Tuning a nanobody against a ParE-like toxin domain-containing protein

The chemical problem at this site is its mixed character. Flexible, positively charged arginines and lysines sit among hydrophobic side chains, next to loops rich in glycine and glutamine. A binder has to cover the greasy parts while replacing the hydrogen bonds that polar groups give up when water is pushed out.

The target is a ParE-like toxin domain-containing protein, possibly just one domain of it: MHPRLSVICSAPLSVCTRALAALKCFARGQRNFSRVKPHAYLVIRIGRRWRLLSKNGGQQWRLMTHETYNQEYRK

The starting binder is a nanobody (VHH): EVQLVESGGGLVQPGGSLRLSCAASGFTFSDSVMSWVRQAPGKGLEWVATILSDGLFIDYVDSVKGRFTISRDNAKKSLYLQMNSLRAEDTAVYYCAKRNVDGPGFGSRGQGTLVTVSS

Predicted structure:
Amino acid sequence: MHPRLSVICSAPLSVCTRALAALKCFARGQRNFSRVKPHAYLVIRIGRRWRLLSKNGGQQWRLMTHETYNQEYRK
Amino acid sequence: EVQLVESGGGLVQPGGSLRLSCAASGFTFSDSVMSWVRQAPGKGLEWVATILSDGLFIDYVDSVKGRFTISRDNAKKSLYLQMNSLRAEDTAVYYCAKRNVDGPGFGSRGQGTLVTVSS
Repeated sequence: MHPRLSVICSAPLSVCTRALAALKCFARGQRNFSRVKPHAYLVIRIGRRWRLLSKNGGQQWRLMTHETYNQEYRK
Repeated sequence: EVQLVESGGGLVQPGGSLRLSCAASGFTFSDSVMSWVRQAPGKGLEWVATILSDGLFIDYVDSVKGRFTISRDNAKKSLYLQMNSLRAEDTAVYYCAKRNVDGPGFGSRGQGTLVTVSS
């Protein structure tokens, strides 16, 4: 019962595949994330150029470029 | 304070079905990652399934895929586990868990509900 990340993902396929794998680890209870100030949002790094960001404690995740993430984590 | 109350457990024959429920209070249910975990007699906790609030991700431990279905009703602050095709290995106390992302494991859980699968 896995969501189709590729349906909602605009990133390269290899990045979407890695992002899906990271979300599976998170769902299974692993602490594969960091918190980022000032709002203590959850972040999972996907290589150097991509980030998964959750502004609501892991309930929703957005995959974005590092540049977009630098704009979003402060909002 | 976080309160989680599991129900719906019981004795069932192999191949049977049960539907577990979890009533939640004391936190914003719709903002929480929710899981079912179980503990067989004399064993440690085993993760069973997790559901995120927006429906983008539901995942199950491999041994229950195709047999168990996790669901939630945010308006009723309730979490569910439909268990079909039950096997003796599914015998355990089942716990509803609110994920605490800052701590180890699966965070707060209730008292559990016992599921026994036996002939």

Every structure and binding outcome here is a computational prediction, not a measurement. Numbering is sequential along each chain and follows no antibody scheme. Residues belong to the binder unless identified as the target's.

At the start, binder W47 and T50 hydrogen-bond to the backbone of target A27, and binder F57 lies against the same helix. Binder S32 and S53 engage target Q59. In CDR3, the third binding loop, R99 bonds to the backbone of target F26 and Q30, while binder V101 rests against target F26, F33 and L42. A script chooses the mutations, and each candidate is built from the current lead and compared with it.

1. D31S, S32D and D102R leave predicted binding about the same. In CDR3, D102 forms a salt bridge with target R35, whereas arginine puts a like charge there. In CDR1, position 32 loses its backbone hydrogen bond to target Q59. New contacts from binder P104 and G105 to target R31 and G29 may offset these losses. The starting design remains the current lead.

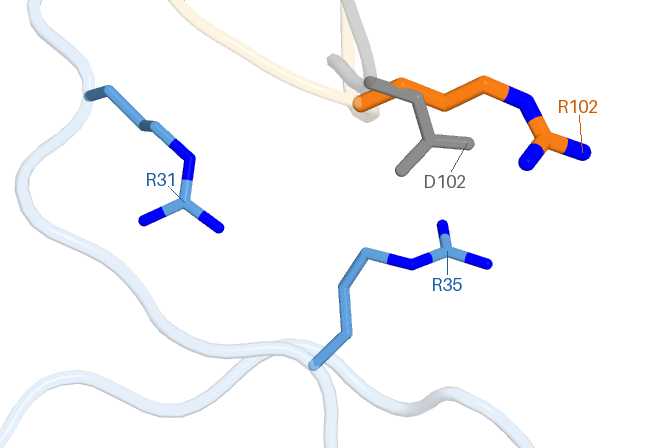
D102R is shown with the old side chain in gray, the new one in orange and target R31 and R35 in blue. In every panel, a dashed line is a polar contact in that particular model; the text follows the consensus of the predictions, so the two can differ.

2. T50L with D102I is predicted to diminish binding. Neither new side chain can do the polar job of the old one: T50, in CDR2, hydrogen-bonds to the backbone of target A27, and binder D102 pairs with target R35. The candidate cannot be placed reliably on the target, so this explanation is an inference from the old contacts.

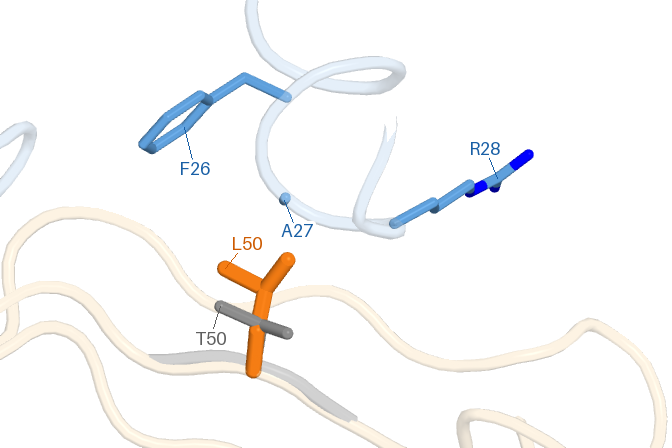
T50L is overlaid on the earlier pose beside target F26, A27 and R28.

3. Pairing T50L with G55L diminishes predicted binding, and the bound position is again uncertain. G55, also in CDR2, has no consistent target contact, though glycine may allow a turn that leucine resists. The shared T50L is a natural suspect, but it is never tested alone.

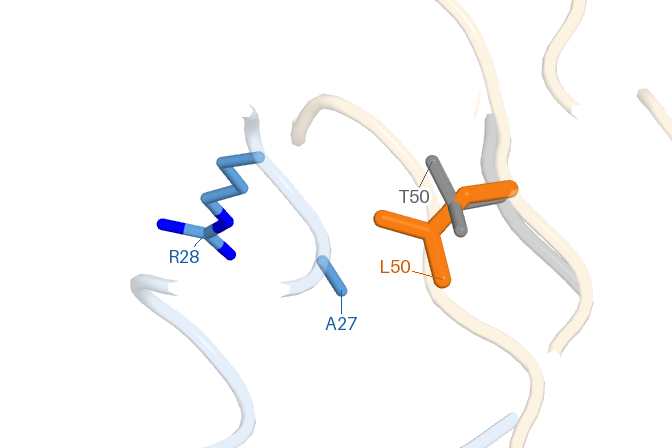
T50L appears on the earlier pose with target A27 and R28.

4. With D31Y, F57Y and I58P, binding is predicted to diminish. No dependable complex emerges. In the current lead, F57 lies against target P3, L20, L23 and K24, a largely nonpolar contact that may not welcome a hydroxyl. Binder D31 and I58 only graze the target, although proline could distort the strand leaving CDR2.

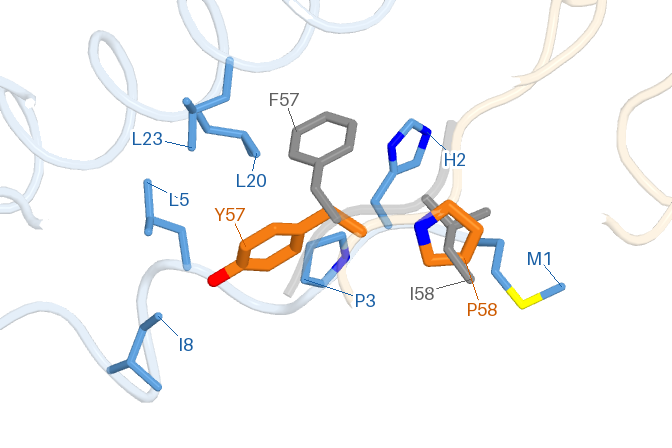
F57Y and I58P are superimposed on the earlier pose near target H2, P3, L20 and L23.

5. D31S plus V101W is expected to diminish binding. V101 sits against the hydrophobic cluster of target F26, F33 and L42, with its backbone bonded to target R31. Tryptophan may be too large to preserve that arrangement, though there is no trustworthy structure to check. D31S appears in the neutral first candidate, which makes it the less likely cause.

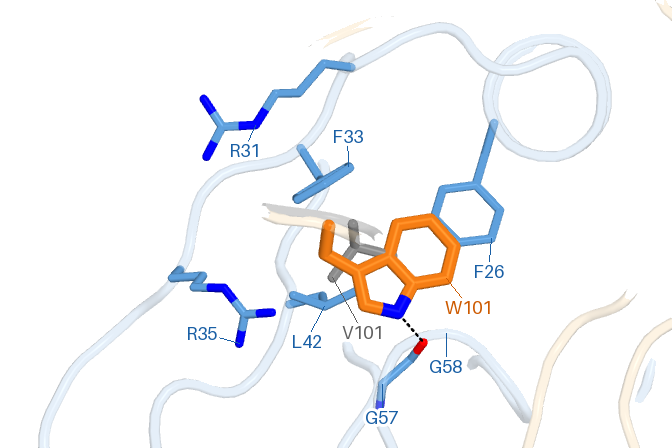
V101W is shown with target F26, R31, F33 and L42.

6. The set S32G, V33Y, L52I and F57H diminishes modelled binding. In CDR1, the compact V33 fits against target F26, G58 and Q59, where tyrosine might be crowded. Histidine at 57 also offers the target helix a more polar ring. With four mutations and an unresolved binding geometry, none can be singled out.

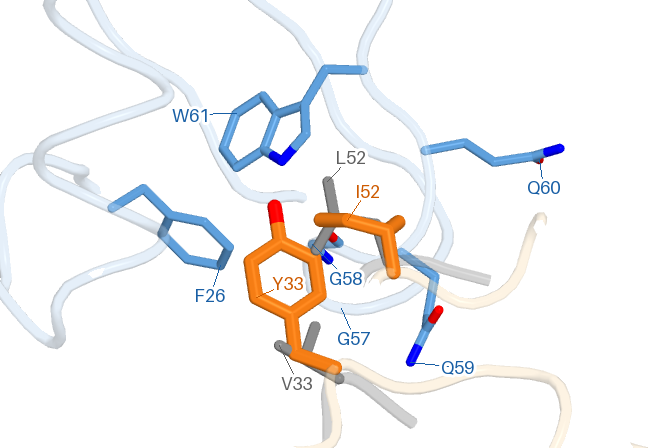
V33Y and L52I are laid onto the earlier pose by target F26, G58, Q59 and W61.

7. Together, S32D, V33T, F57W and G103L are predicted to diminish binding. The new contacts are uncertain, but all four old residues touch the target. Threonine adds polarity beside target F26, tryptophan needs more room against the helix, and leucine may strain CDR3 where the backbone of G103 bonds to target R31.

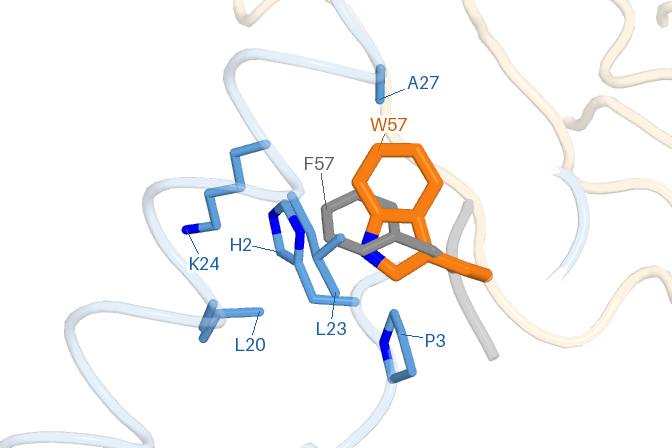
F57W is placed on the earlier pose alongside target P3, L20, L23 and K24.

8. S53N and G105S are predicted to boost binding greatly. G105, in CDR3, only brushes target G29, whereas serine rests against it and hydrogen-bonds to its backbone. A small polar side chain suits the accessible backbone of a glycine. Meanwhile, position 53 in CDR2 gives up its hydrogen bonds to target Q59, so G105S looks the likelier contributor, although it is not isolated. This candidate becomes the current lead.

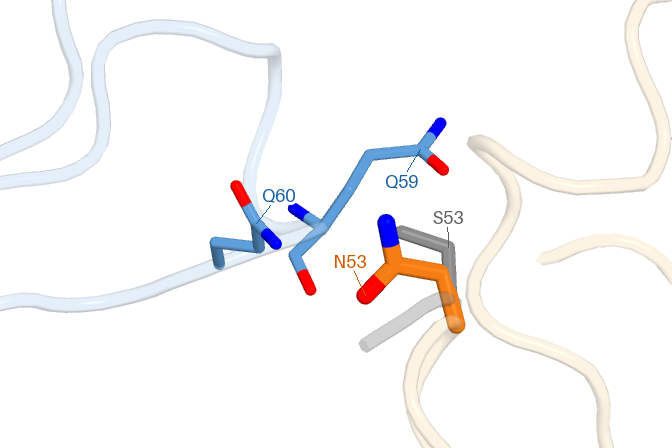
S53N is shown next to target Q59 and Q60.

9. S32Y, S35L, F57I and R99P sharply diminish predicted binding, leaving no well-defined complex. R99 hydrogen-bonds to the backbone of target F26 and Q30 near the end of a helix, where free carbonyls typically welcome a positive donor. Proline cannot donate such bonds and also constrains CDR3. Losing the F57 ring from target L23 and K24 may add to the cost.

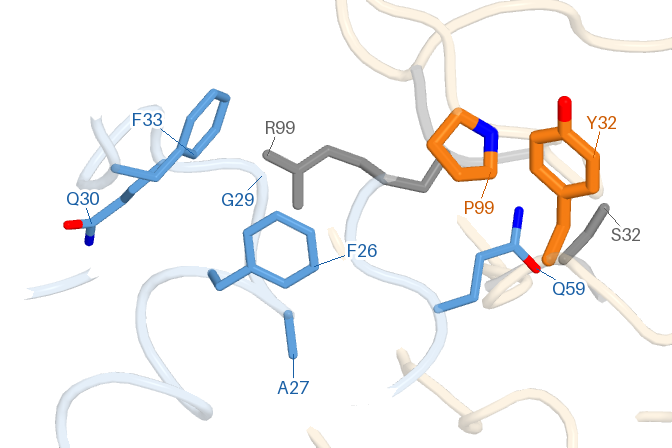
R99P and S32Y are overlaid on the earlier pose with target F26, G29, Q30 and Q59.

10. For R99N, V101I and G103Q, all in CDR3, computed binding is greatly diminished. Asparagine probably lacks the reach that lets R99 bond to the target backbone, and glutamine at 103 may disturb the loop beside target R31. The model settles on no reliable placement, and the effect of the conservative V101I cannot be separated out.

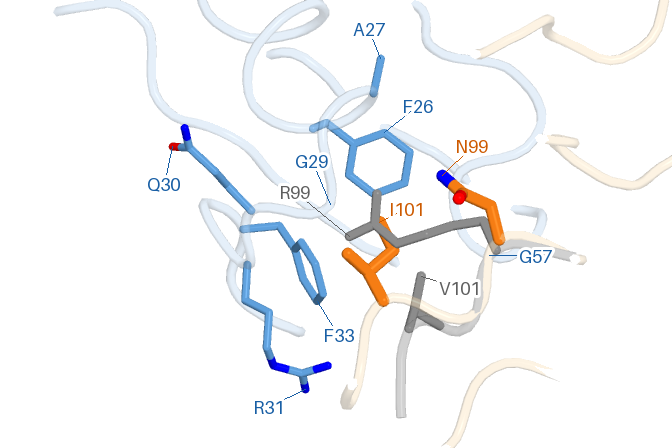
V101I and R99N appear on the earlier pose near target F26, Q30, R31 and F33.

11. Combining V33I, D54G, D102G and S105D is predicted to diminish binding severely. D102G removes the charge that pairs with target R35. Aspartate at 105 cannot donate a hydrogen bond as serine can, so it is probably a poor partner for the backbone of target G29. Both are inferences, because the candidate's docking is uncertain.

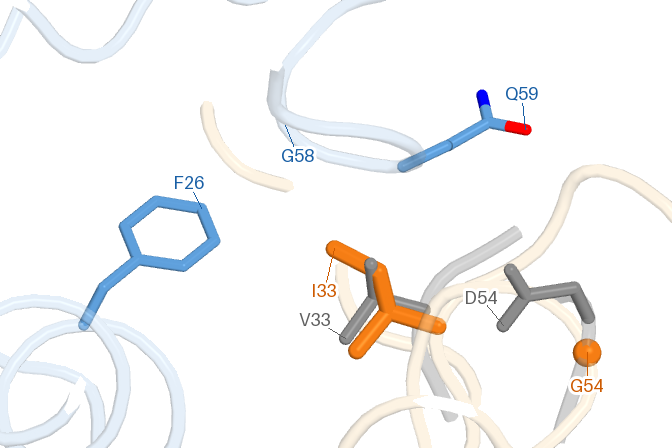
V33I and D54G are shown with target F26, G58 and Q59.

12. N53S, V101F and S105G diminish predicted binding by a wide margin. This amounts to the starting design with phenylalanine at 101. The ring touches target F33 and G57 but loses valine's contacts with target F26 and L42 and the backbone bond to target R31, suggesting a poor fit. The bond from position 105 to target G29 also disappears, and a new one from binder D54 to target Q60 does not compensate.

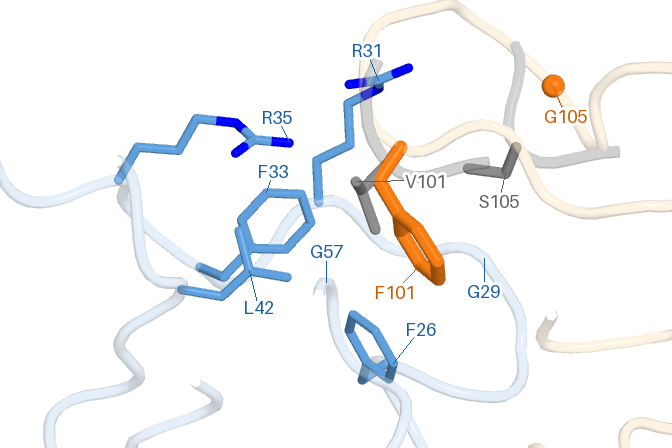
V101F and S105G are drawn among target F26, G29, R31, F33 and L42.

13. R99I with G103P is expected to diminish binding greatly. Isoleucine has no side-chain donor for the backbone of target F26 and Q30. Proline removes the backbone NH and restricts the loop where G103 bonds to target R31. Either could loosen CDR3, but no credible complex is available to distinguish them.

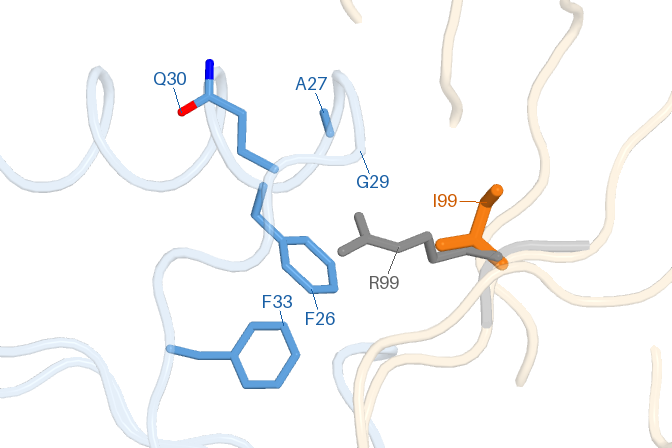
R99I is superimposed on the earlier pose beside target F26, G29 and Q30.

14. L52I, N53G and L56W, all in CDR2, give a large predicted boost to binding. L56 has no lasting contact, but tryptophan spreads across target R4, I8, L23, Q60 and W61 and hydrogen-bonds to the backbone of target Q59. Its broad ring and NH donor suit this mixed surface. Binder I52 also settles against target F26 and Q59, and binder G53 makes a backbone bond to the same glutamine. All three may contribute, and all pass into the current lead.

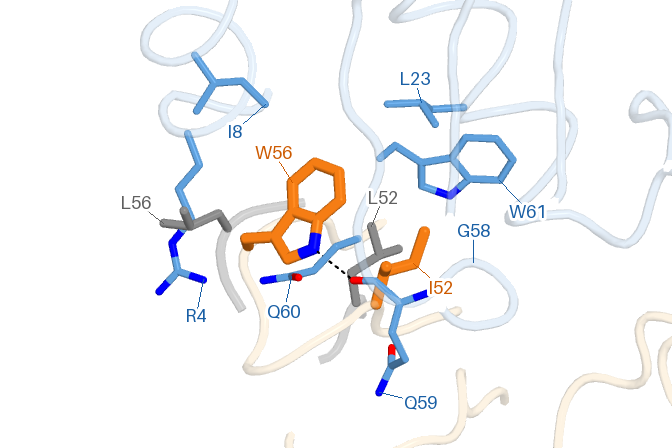
L56W and L52I are shown with target R4, I8, L23, Q59, Q60 and W61.

15. With I52L, G53R, W56Y and I58V, modelled binding diminishes. Y56 makes a backbone hydrogen bond to target R4 but lacks tryptophan's broad packing, and binder L52 loses contact with target F26. Binder R53 bonds to target Q59 and Q60, but these polar contacts apparently do not repay the lost packing.

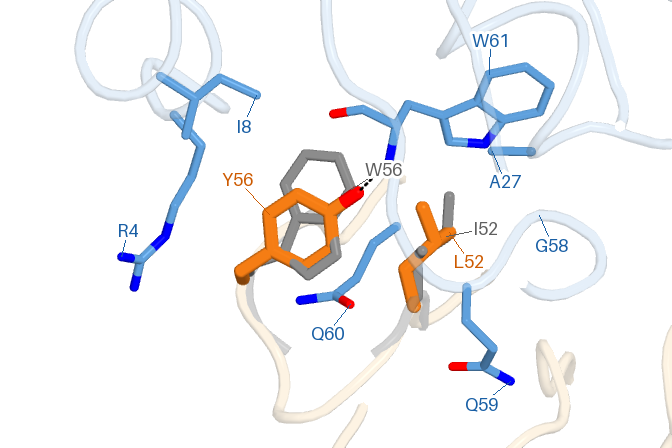
W56Y and I52L appear beside target R4, Q59, Q60 and W61.

16. G53S, W56L, S105G and G107L are predicted to diminish binding steeply. The candidate gives up both the tryptophan lying against target R4 and W61 and the serine bonded to target G29, plausibly weakening CDR2 and CDR3 at once. G107 has no regular contact to lose. How the mutated binder would sit remains unclear.

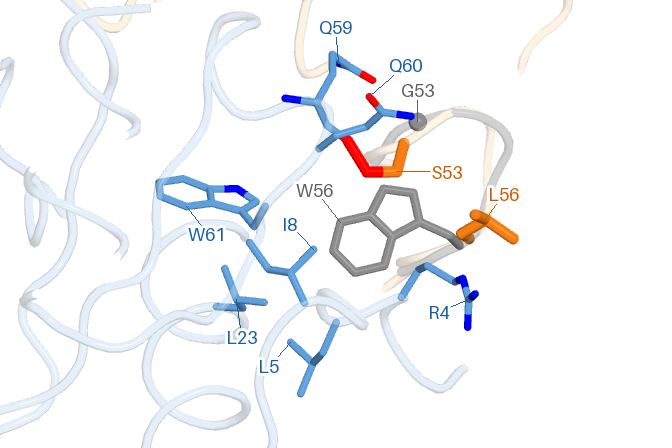
W56L and G53S are laid onto the earlier pose near target R4, L23, Q59 and W61.

17. The combination of I52F, W56A and I58T diminishes computed binding. F52 keeps isoleucine's contacts and adds target W61, but alanine at 56 reaches only target R4, and binder G53 loses its backbone bond to target Q59. Removing the tryptophan ring is the likeliest cause, and some gains elsewhere fail to cover the loss.

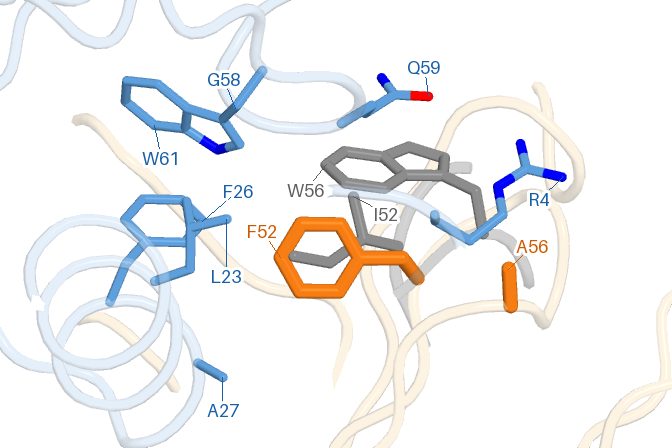
W56A and I52F are drawn with target R4, F26, Q59 and W61.

18. S30H, I58T, V101L and G107S are predicted to boost binding. Leucine at 101 keeps the contacts with target R31, F33 and L42 and also reaches target F26 and G57, which valine does not in the current lead. A slightly longer aliphatic chain may fill this space better, though the mutation is not isolated. Binder H30 retains a backbone bond to target Q59, while positions 58 and 107 offer no contacts to explain the gain. The current lead takes on all four.

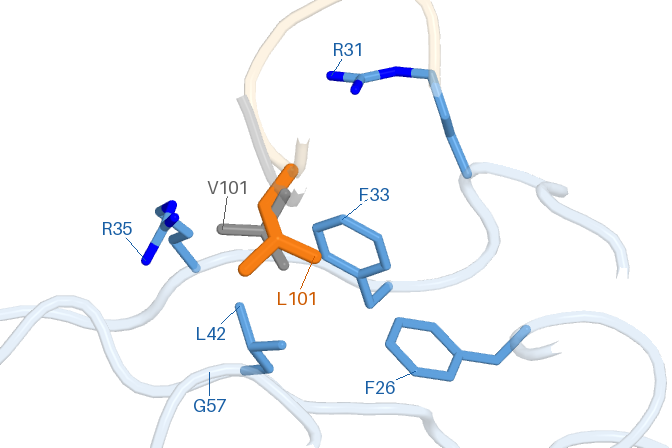
V101L is shown among target F26, R31, F33, L42 and G57.

19. H30S with W56D diminishes predicted binding. Position 30 keeps its backbone bond to target Q59, which points toward position 56. Aspartate forms a salt bridge with target R4 but loses the packing against target Q60 and W61 and the bond to target Q59. Binder D59 also loses its salt bridge to target K24. An ion pair seems a poor trade for the tryptophan ring.

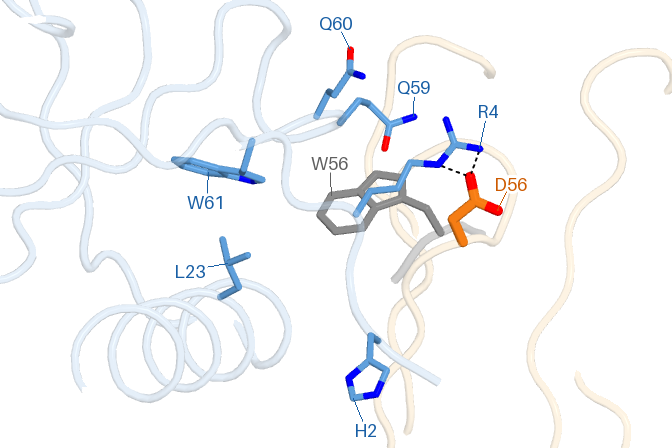
W56D appears with target R4, Q59, Q60 and W61.

The best design overall is candidate 18, which is predicted to bind far better than the start. It carries S30H, L52I, S53G, L56W, I58T, V101L, G105S and G107S, and its interface is modelled with confidence.

Its sequence is: EVQLVESGGGLVQPGGSLRLSCAASGFTFHDSVMSWVRQAPGKGLEWVATIIGDGWFTDYVDSVKGRFTISRDNAKKSLYLQMNSLRAEDTAVYYCAKRNLDGPSFSSRGQGTLVTVSS

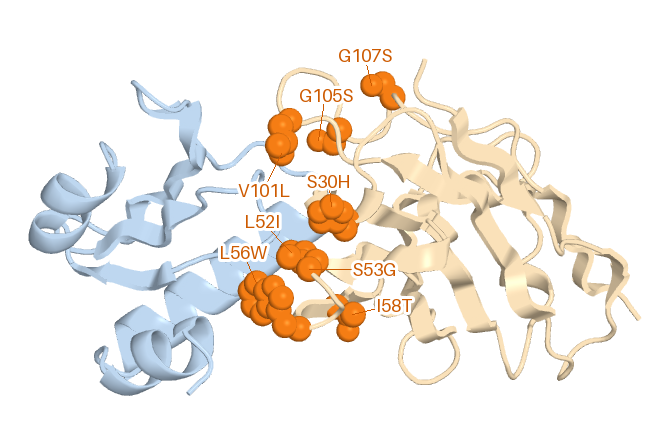
The whole final complex shows the target in pale blue and the binder in pale orange, with side chains that differ from the start as orange spheres.

For this target, the predictions favor hydrophobic side chains of well-matched size. That means tryptophan at binder position 56 against target R4, Q60 and W61, and leucine at binder position 101 against target F26, F33 and L42. Binder V33 and I52 also cover target F26, while binder F57 lies along the helix at target L20, L23 and K24.

Around that packing, they favor hydrogen bonds to the target's backbone: binder W47 and T50 to target A27, binder R99 to target F26 and Q30, and binder S105 to target G29. Target Q59 is held through backbone bonds at binder positions 30, 32 and 53. Acidic residues complement the basic ones, with binder D59 meeting target K24 and R28 and binder D102 meeting target R35, although one candidate reverses the charge at 102 with little net change.

The predictions argue against aromatic rings at 101, smaller replacements for W56, leucine at 50, and giving up R99, F57, G103 or S105. Every candidate changes several residues, so these are inferred preferences, best supported at positions 56 and 101, where old and new contacts can be compared directly.